# Designing a minibinder for a DUF2057 domain-containing protein

The target is a DUF2057 domain-containing protein from Alginatibacterium sediminis.

Target sequence: MNMNIRKSIYFGLILFSATQVQAAKLSLDQFVHLSFINGVAANELANSSRKSAELSPGTYQIVVKYGNADTFKKNARPFHSKPNILVIEVDERDMKLALPIGYRNVATARYNFDRTPEWSIEYSDGSRKSLKVEQVSGTVMEYDAKIMAAYEQFKASNE

Starting binder: SDPEERATAMLRAIESMPDRAERRRLMREAADFINTNLGGDPEAARKFRRILELLMEDDEDDD

Modelled complex:
Amino acid sequence: MNMNIRKSIYFGLILFSATQVQAAKLSLDQFVHLSFINGVAANELANSSRKSAELSPGTYQIVVKYGNADTFKKNARPFHSKPNILVIEVDERDMKLALPIGYRNVATARYNFDRTPEWSIEYSDGSRKSLKVEQVSGTVMEYDAKIMAAYEQFKASNE
Amino acid sequence: SDPEERATAMLRAIESMPDRAERRRLMREAADFINTNLGGDPEAARKFRRILELLMEDDEDDD
């Protein structure tokens, strides 16, 4: 009977090509603006703007808004959504934050934002993931406190 | 009154201003006021800048 020999020898597969994780690009659908990333205004972060971000792999809370005047229709009225809070998973793939194409019609967007809008991430490999949304309610003066409270809850649950 | 009350009044004035050119002028004034008068209180300055940013995004979407 062979003895069970436990070897404590560690064979680390040392990849000397370091795991250099490149930042992935997040882009946004038409009419969508990126307001905050992890509680910081997107236009105040390096390599980020209201329309795009470069993010290292991780889980992020982002805040986005929809705004559209639908200039193709004479009687169209502008619509600006309340802030929407999303949690996205970032890896090496580039991403696009997307809404259904029907939301390019202002009346359709307004109807869905009055209820529950359908956000998704489209990854560069063709996969797609639906996102859970939290819409911020109240007046513009209340948004900062509500966004920061949501971020603190996100941090606590993701620590 | 204190600087936070004045900043609040400026942001409410922006929110209710129908004329786009005047609204943009008020946004610039609010940004300068926050930086000048709230720079010594980073938490207050951040709060008012975040609210101003949301108002500026709405203004950019209007035609």

All structures and binding outcomes here come from computation, not measurement.

## R12Q and L55N

Problem: With R to Q at position 12 and L to N at position 55, where does predicted binding stand?

Solution: Level with the parent sequence, which stays. In the binder's first helix, position 12 trades a faint touch on target M141 for one on V140. In its third helix, L55 rests against V140, while the polar N55 only grazes V140 and K65.

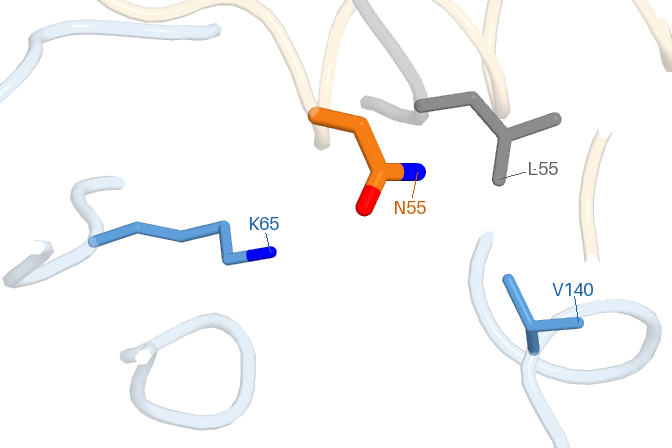
L55N beside target K65 and V140, with the old side chain gray, the new one orange and target residues blue. In every panel, a dashed line is a polar contact in that particular model; the discussion ignores those that don't recur across predictions.

## K47L and D63G

Problem: Do K to L at position 47 and D to G at position 63 leave binding intact?

Solution: No, predicted binding suffers, and both are dropped. The mutant cannot be placed reliably. Binder K47, in helix 3, lies against target D144, while the terminal D63 has no stable contact. Losing a positive charge beside an acid may be the cost.

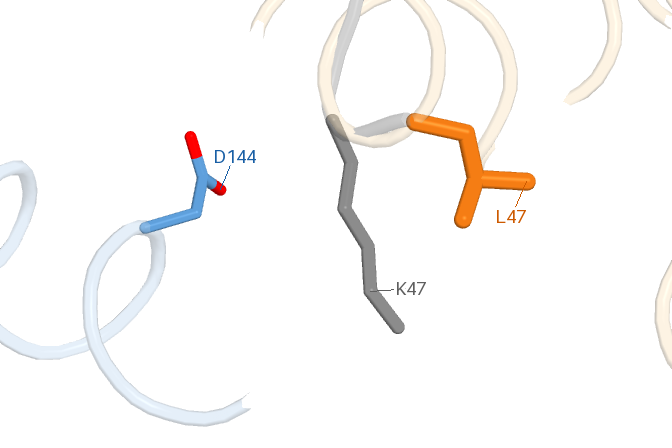
K47L near target D144, overlaid on the parent's pose.

## R50E and D62K

Problem: Are R to E at position 50 and D to K at position 62 expected to increase affinity?

Solution: No, a decrease is expected, and the parent sequence stays. Binder R50, in helix 3, touches target F36 and M148, hydrogen-bonds to G39's backbone and forms a salt bridge with D144. D62 has no lasting contact. The mutant's pose is uncertain, plausibly because E50 and D144 repel.

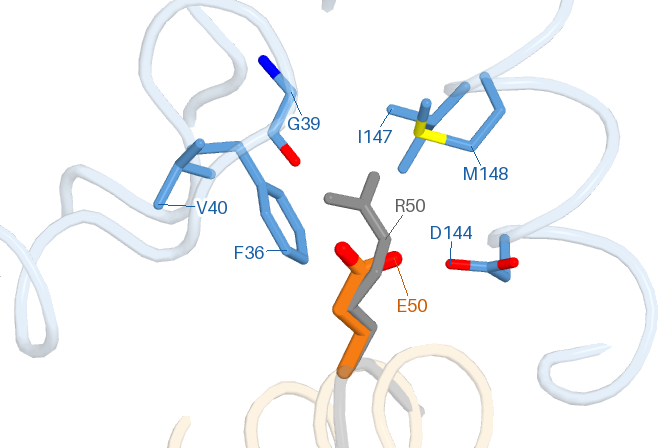
R50E near target F36, G39 and D144, overlaid on the parent's pose.

## D58F

Problem: Does D to F at position 58 outperform the parent sequence?

Solution: Yes, it is predicted to bind better and becomes the parent sequence. Late in helix 3, binder D58 pairs with target K65. In a shifted pose, F58 keeps the backbone hydrogen bond to H80 and nestles against F31, V32, H33, K65, Y66, G67 and H80. Broad ring contact apparently outweighs the salt bridge.

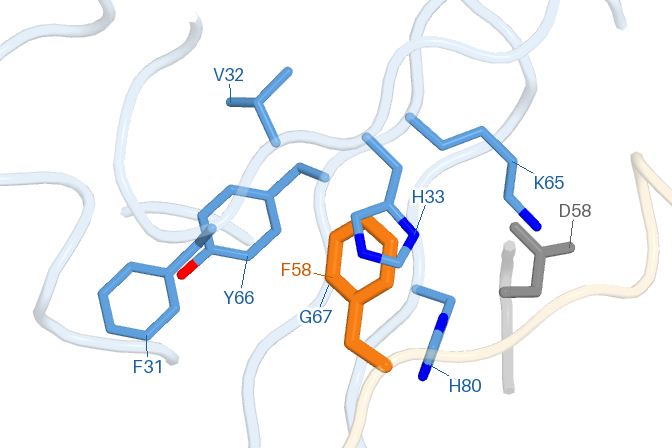
D58F among target F31, H33, K65 and H80, with the old binder overlaid on the new pose.

## R12Y and E57L

Problem: Where do R to Y at position 12 and E to L at position 57 leave predicted binding?

Solution: About level, so neither is kept. Binder Y12 adds target V140 to its M141 contact, and L57, in helix 3, touches H80 as E57 does. The pose shifts and F58 loses target K65, so gains and losses may cancel.

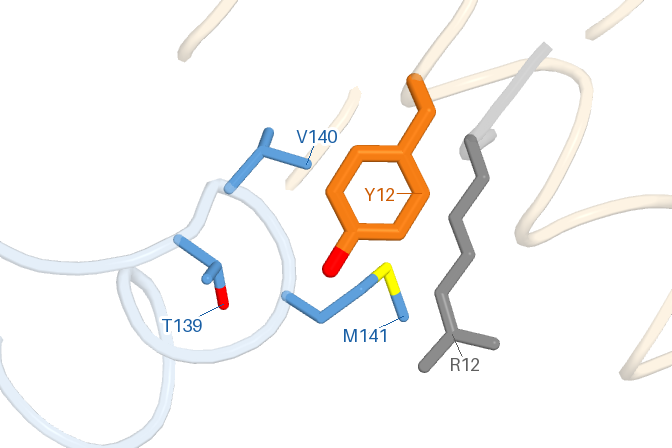
R12Y beside target T139, V140 and M141.

## E57Q and F58I

Problem: Does binding survive E to Q at position 57 and F to I at position 58?

Solution: It is predicted to weaken, and the parent sequence stays. As the pose shifts, binder Q57 leaves target H80 and hydrogen-bonds to S35 and L34's backbone. I58 retains only H80 from the ring's broad patch, which is the likelier source of the loss.

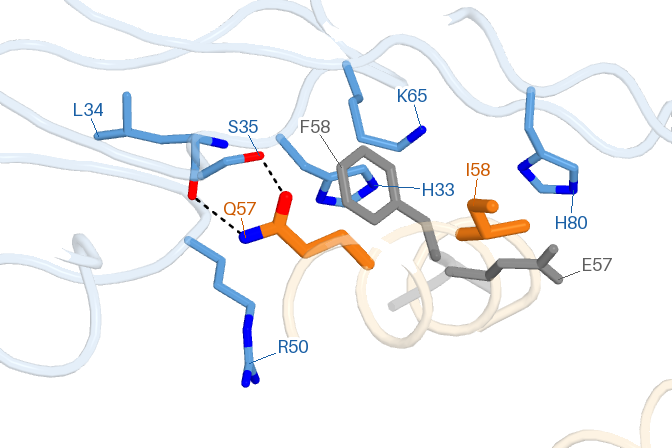
F58I and E57Q near target S35, K65 and H80, with the old binder overlaid on the new pose.

## E53L

Problem: Should E to L at position 53 raise affinity?

Solution: No, a decrease is expected, so E53 stays. This helix 3 residue touches target F36 and forms a salt bridge with the target's R50. Leucine contacts target S35, A41 and R50 but gives up both F36 and the charge pair, apparently a poor trade.

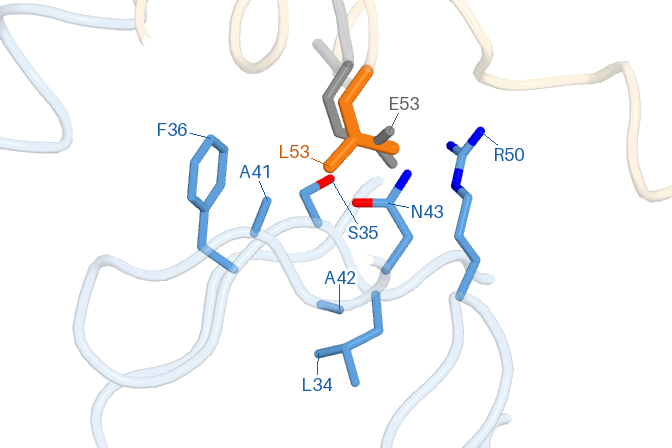
E53L near target S35, F36, A41 and R50.

## R23E and K47A

Problem: Does the mutant with R to E at position 23 and K to A at position 47 beat the parent sequence?

Solution: No, it is predicted to bind far worse and is discarded. Binder R23, in helix 2, sits against the like-charged target R77, and K47 now just brushes D144. Glutamate might seem suited to R77, yet no reliable pose emerges. These contacts do not explain so large a loss.

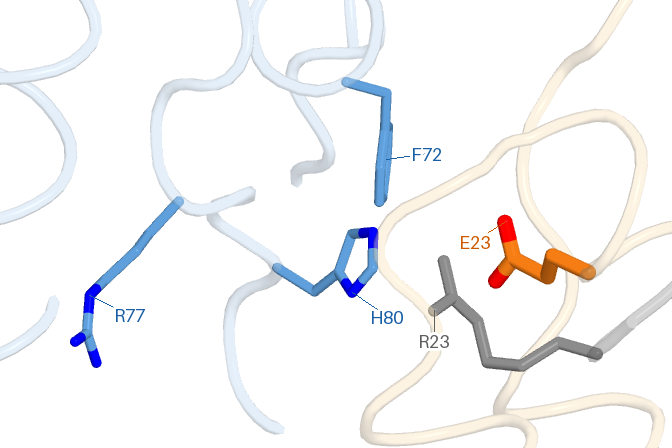
R23E near target F72, R77 and H80.

## K47R and E53W

Problem: How does predicted binding compare after K to R at position 47 and E to W at position 53?

Solution: Far ahead, making this the parent sequence. Binder R47 still only brushes target D144. W53 gives up the salt bridge but spreads across target S35, F36, A41 and N43 as the pose shifts. Unlike leucine, it keeps F36, which may help, though neither mutation is tested alone.

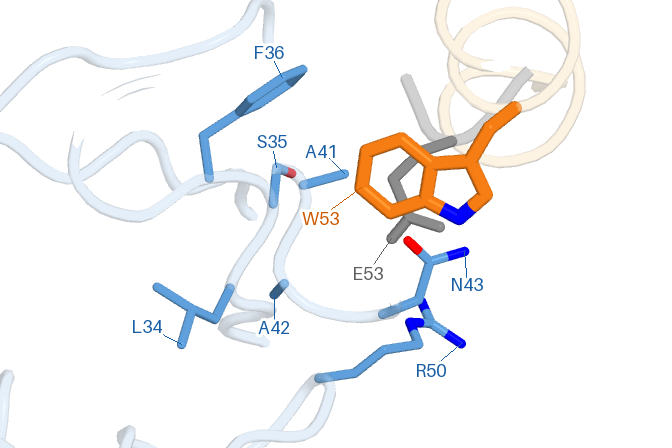
E53W near target S35, F36, A41 and N43.

## L55G

Problem: Does L to G at position 55 preserve binding?

Solution: No, predicted binding falls sharply, and L55 stays. Glycine has no side chain to meet target V140 and may also loosen the helix. The pose moves, and binder E15 loses its hydrogen bonds to the backbone of V140 and M141.

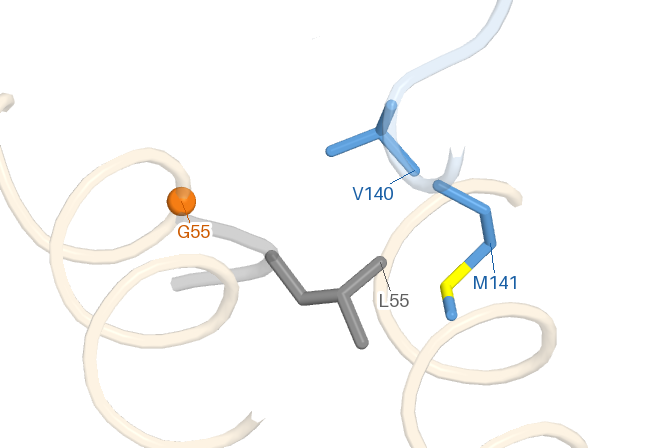
L55G beside target V140 and M141.

## L54N and E60G

Problem: Is higher affinity expected from L to N at position 54 and E to G at position 60?

Solution: No, a large decrease is expected, and both are dropped. In helix 3, binder L54 sits against target F36, Y143 and D144, and E60 touches H80. The mutant has no dependable pose, perhaps because a polar amide suits that aromatic patch poorly.

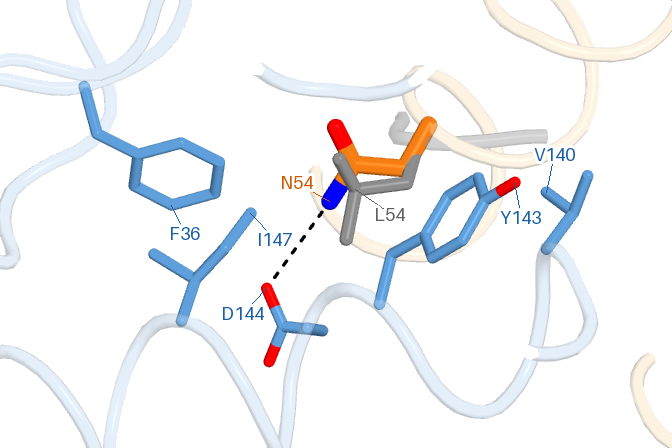
L54N near target F36, Y143 and D144.

## L55I

Problem: Does L to I at position 55 outperform the parent sequence?

Solution: No, it underperforms in the prediction and is set aside. Isoleucine still touches target V140, but binder E15 loses M141 and binder R50 loses F36. Branching close to the backbone may disturb how the helix sits.

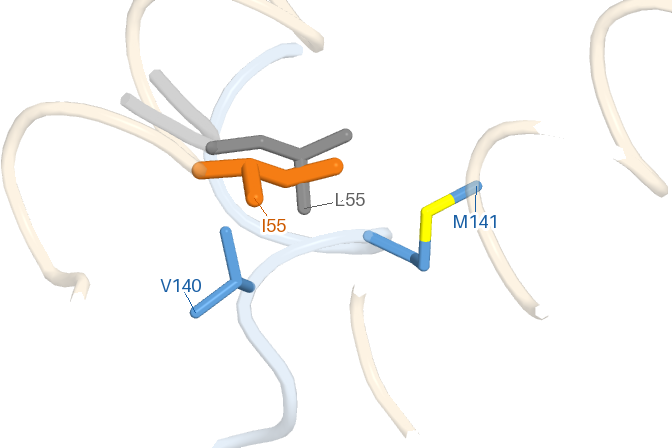
L55I beside target V140 and M141.

## L55F and E60K

Problem: Where does predicted binding stand with L to F at position 55 and E to K at position 60?

Solution: Level with the parent sequence, which stays. Binder F55 reaches target M141 as well as V140, while K60 lets go of H80. Elsewhere, hydrogen bonds form to target S35 and break at V140 and M141, a seemingly even exchange.

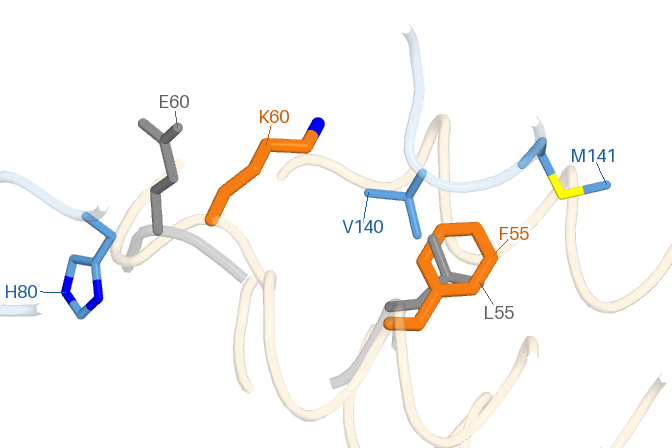
L55F and E60K near target H80, V140 and M141.

## L54N

Problem: Does L to N at position 54, on its own, leave binding intact?

Solution: No, predicted binding drops steeply, so L54 stays. Again the binder cannot be placed with confidence, showing that this mutation does the damage even without E60G. Target F36 and Y143 appear to need a hydrophobic partner.

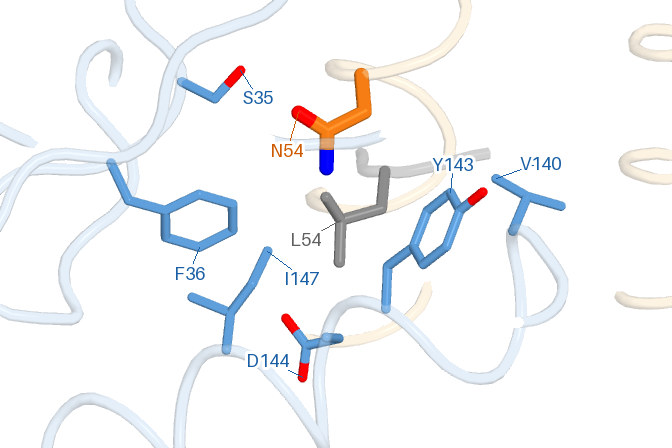
L54N near target F36, Y143 and D144.

## L54I and L55F

Problem: Should L to I at position 54 and L to F at position 55 increase affinity?

Solution: No, a large decrease is expected, and neither is kept. Binder I54 retains leucine's partners and F55 adds target M141, although I51 loses it. These contacts hardly explain the drop. Since F55 is tolerated alongside K60, suspicion falls on the shape of I54.

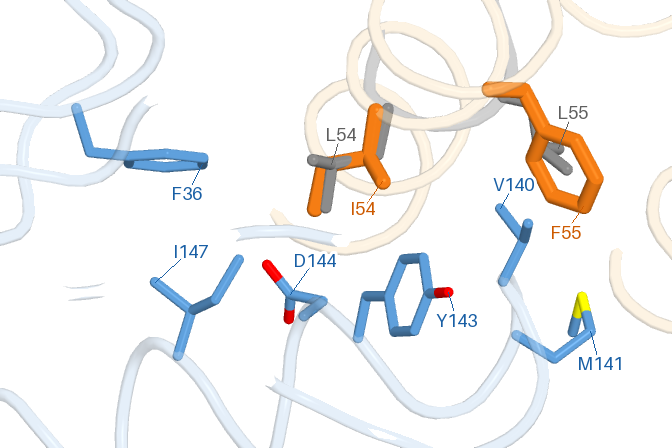
L54I and L55F near target F36, V140, M141 and Y143.

## R12Y and R50Y

Problem: Does the mutant with R to Y at position 12 and R to Y at position 50 outperform the parent sequence?

Solution: Yes, it is predicted to bind better and is carried forward. Binder Y12 keeps target M141. Y50 loses the salt bridge to D144 but still touches it and F36, and adds I147. In the shifted pose, binder R46 pairs with D144 and R47 settles against it, perhaps freeing position 50 for a ring. Neither tyrosine can be credited alone.

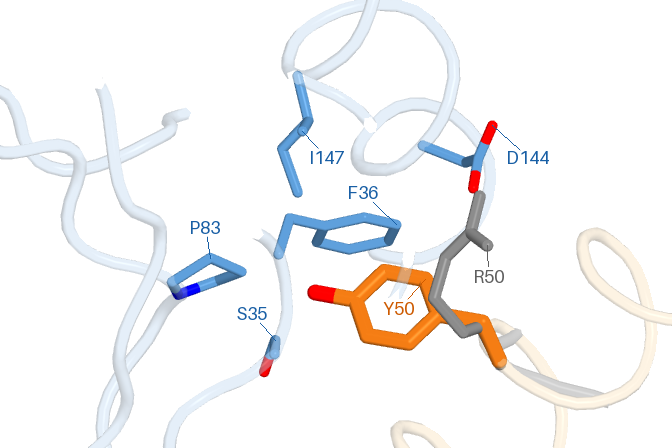
R50Y near target F36, D144 and I147, with the old binder overlaid on the new pose.

## What this target wants

The best design combines R12Y, K47R, R50Y, E53W and D58F. It has a confidently modelled interface and is predicted to bind far better than the starting binder.

Final sequence: SDPEERATAMLYAIESMPDRAERRRLMREAADFINTNLGGDPEAARRFRYILWLLMEFDEDDD

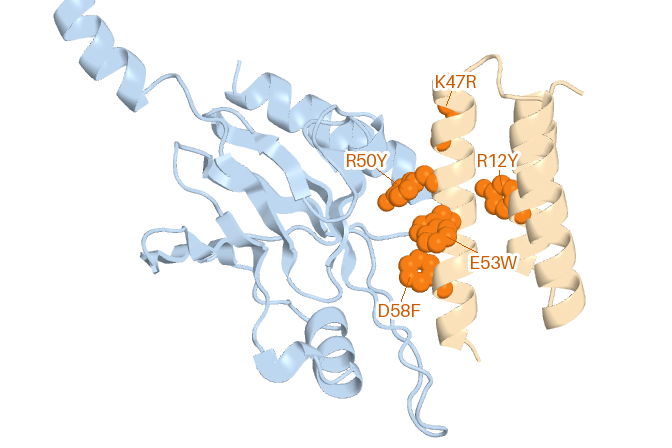
The final complex, with the target pale blue, the binder pale orange and mutated side chains as orange spheres.

The predictions favor a largely hydrophobic face on binder helix 3. Leucine at 54 meets target Y143 and, in the final pose, V140 and K65. Phenylalanine at 58 ends up against H80, S81, V140 and Y143, and tyrosine at 50 covers F36 and I147. Binder L55 holds V140, while L11, Y12 and I51 gather around M141. Tryptophan at 53 arrives with a large predicted gain but makes no steady contact in the final pose, so its role is uncertain.

Around that face, the models favor positive side chains at binder 46 and 47 beside target D144, with E57, E60 and D61 near H80.

They disfavor asparagine at 54, glycine or isoleucine at 55, and leucine at 53. On the weaker evidence of paired mutations, they also disfavor isoleucine at 54 or 58, glutamate at 50, and removing the positive charge at 47.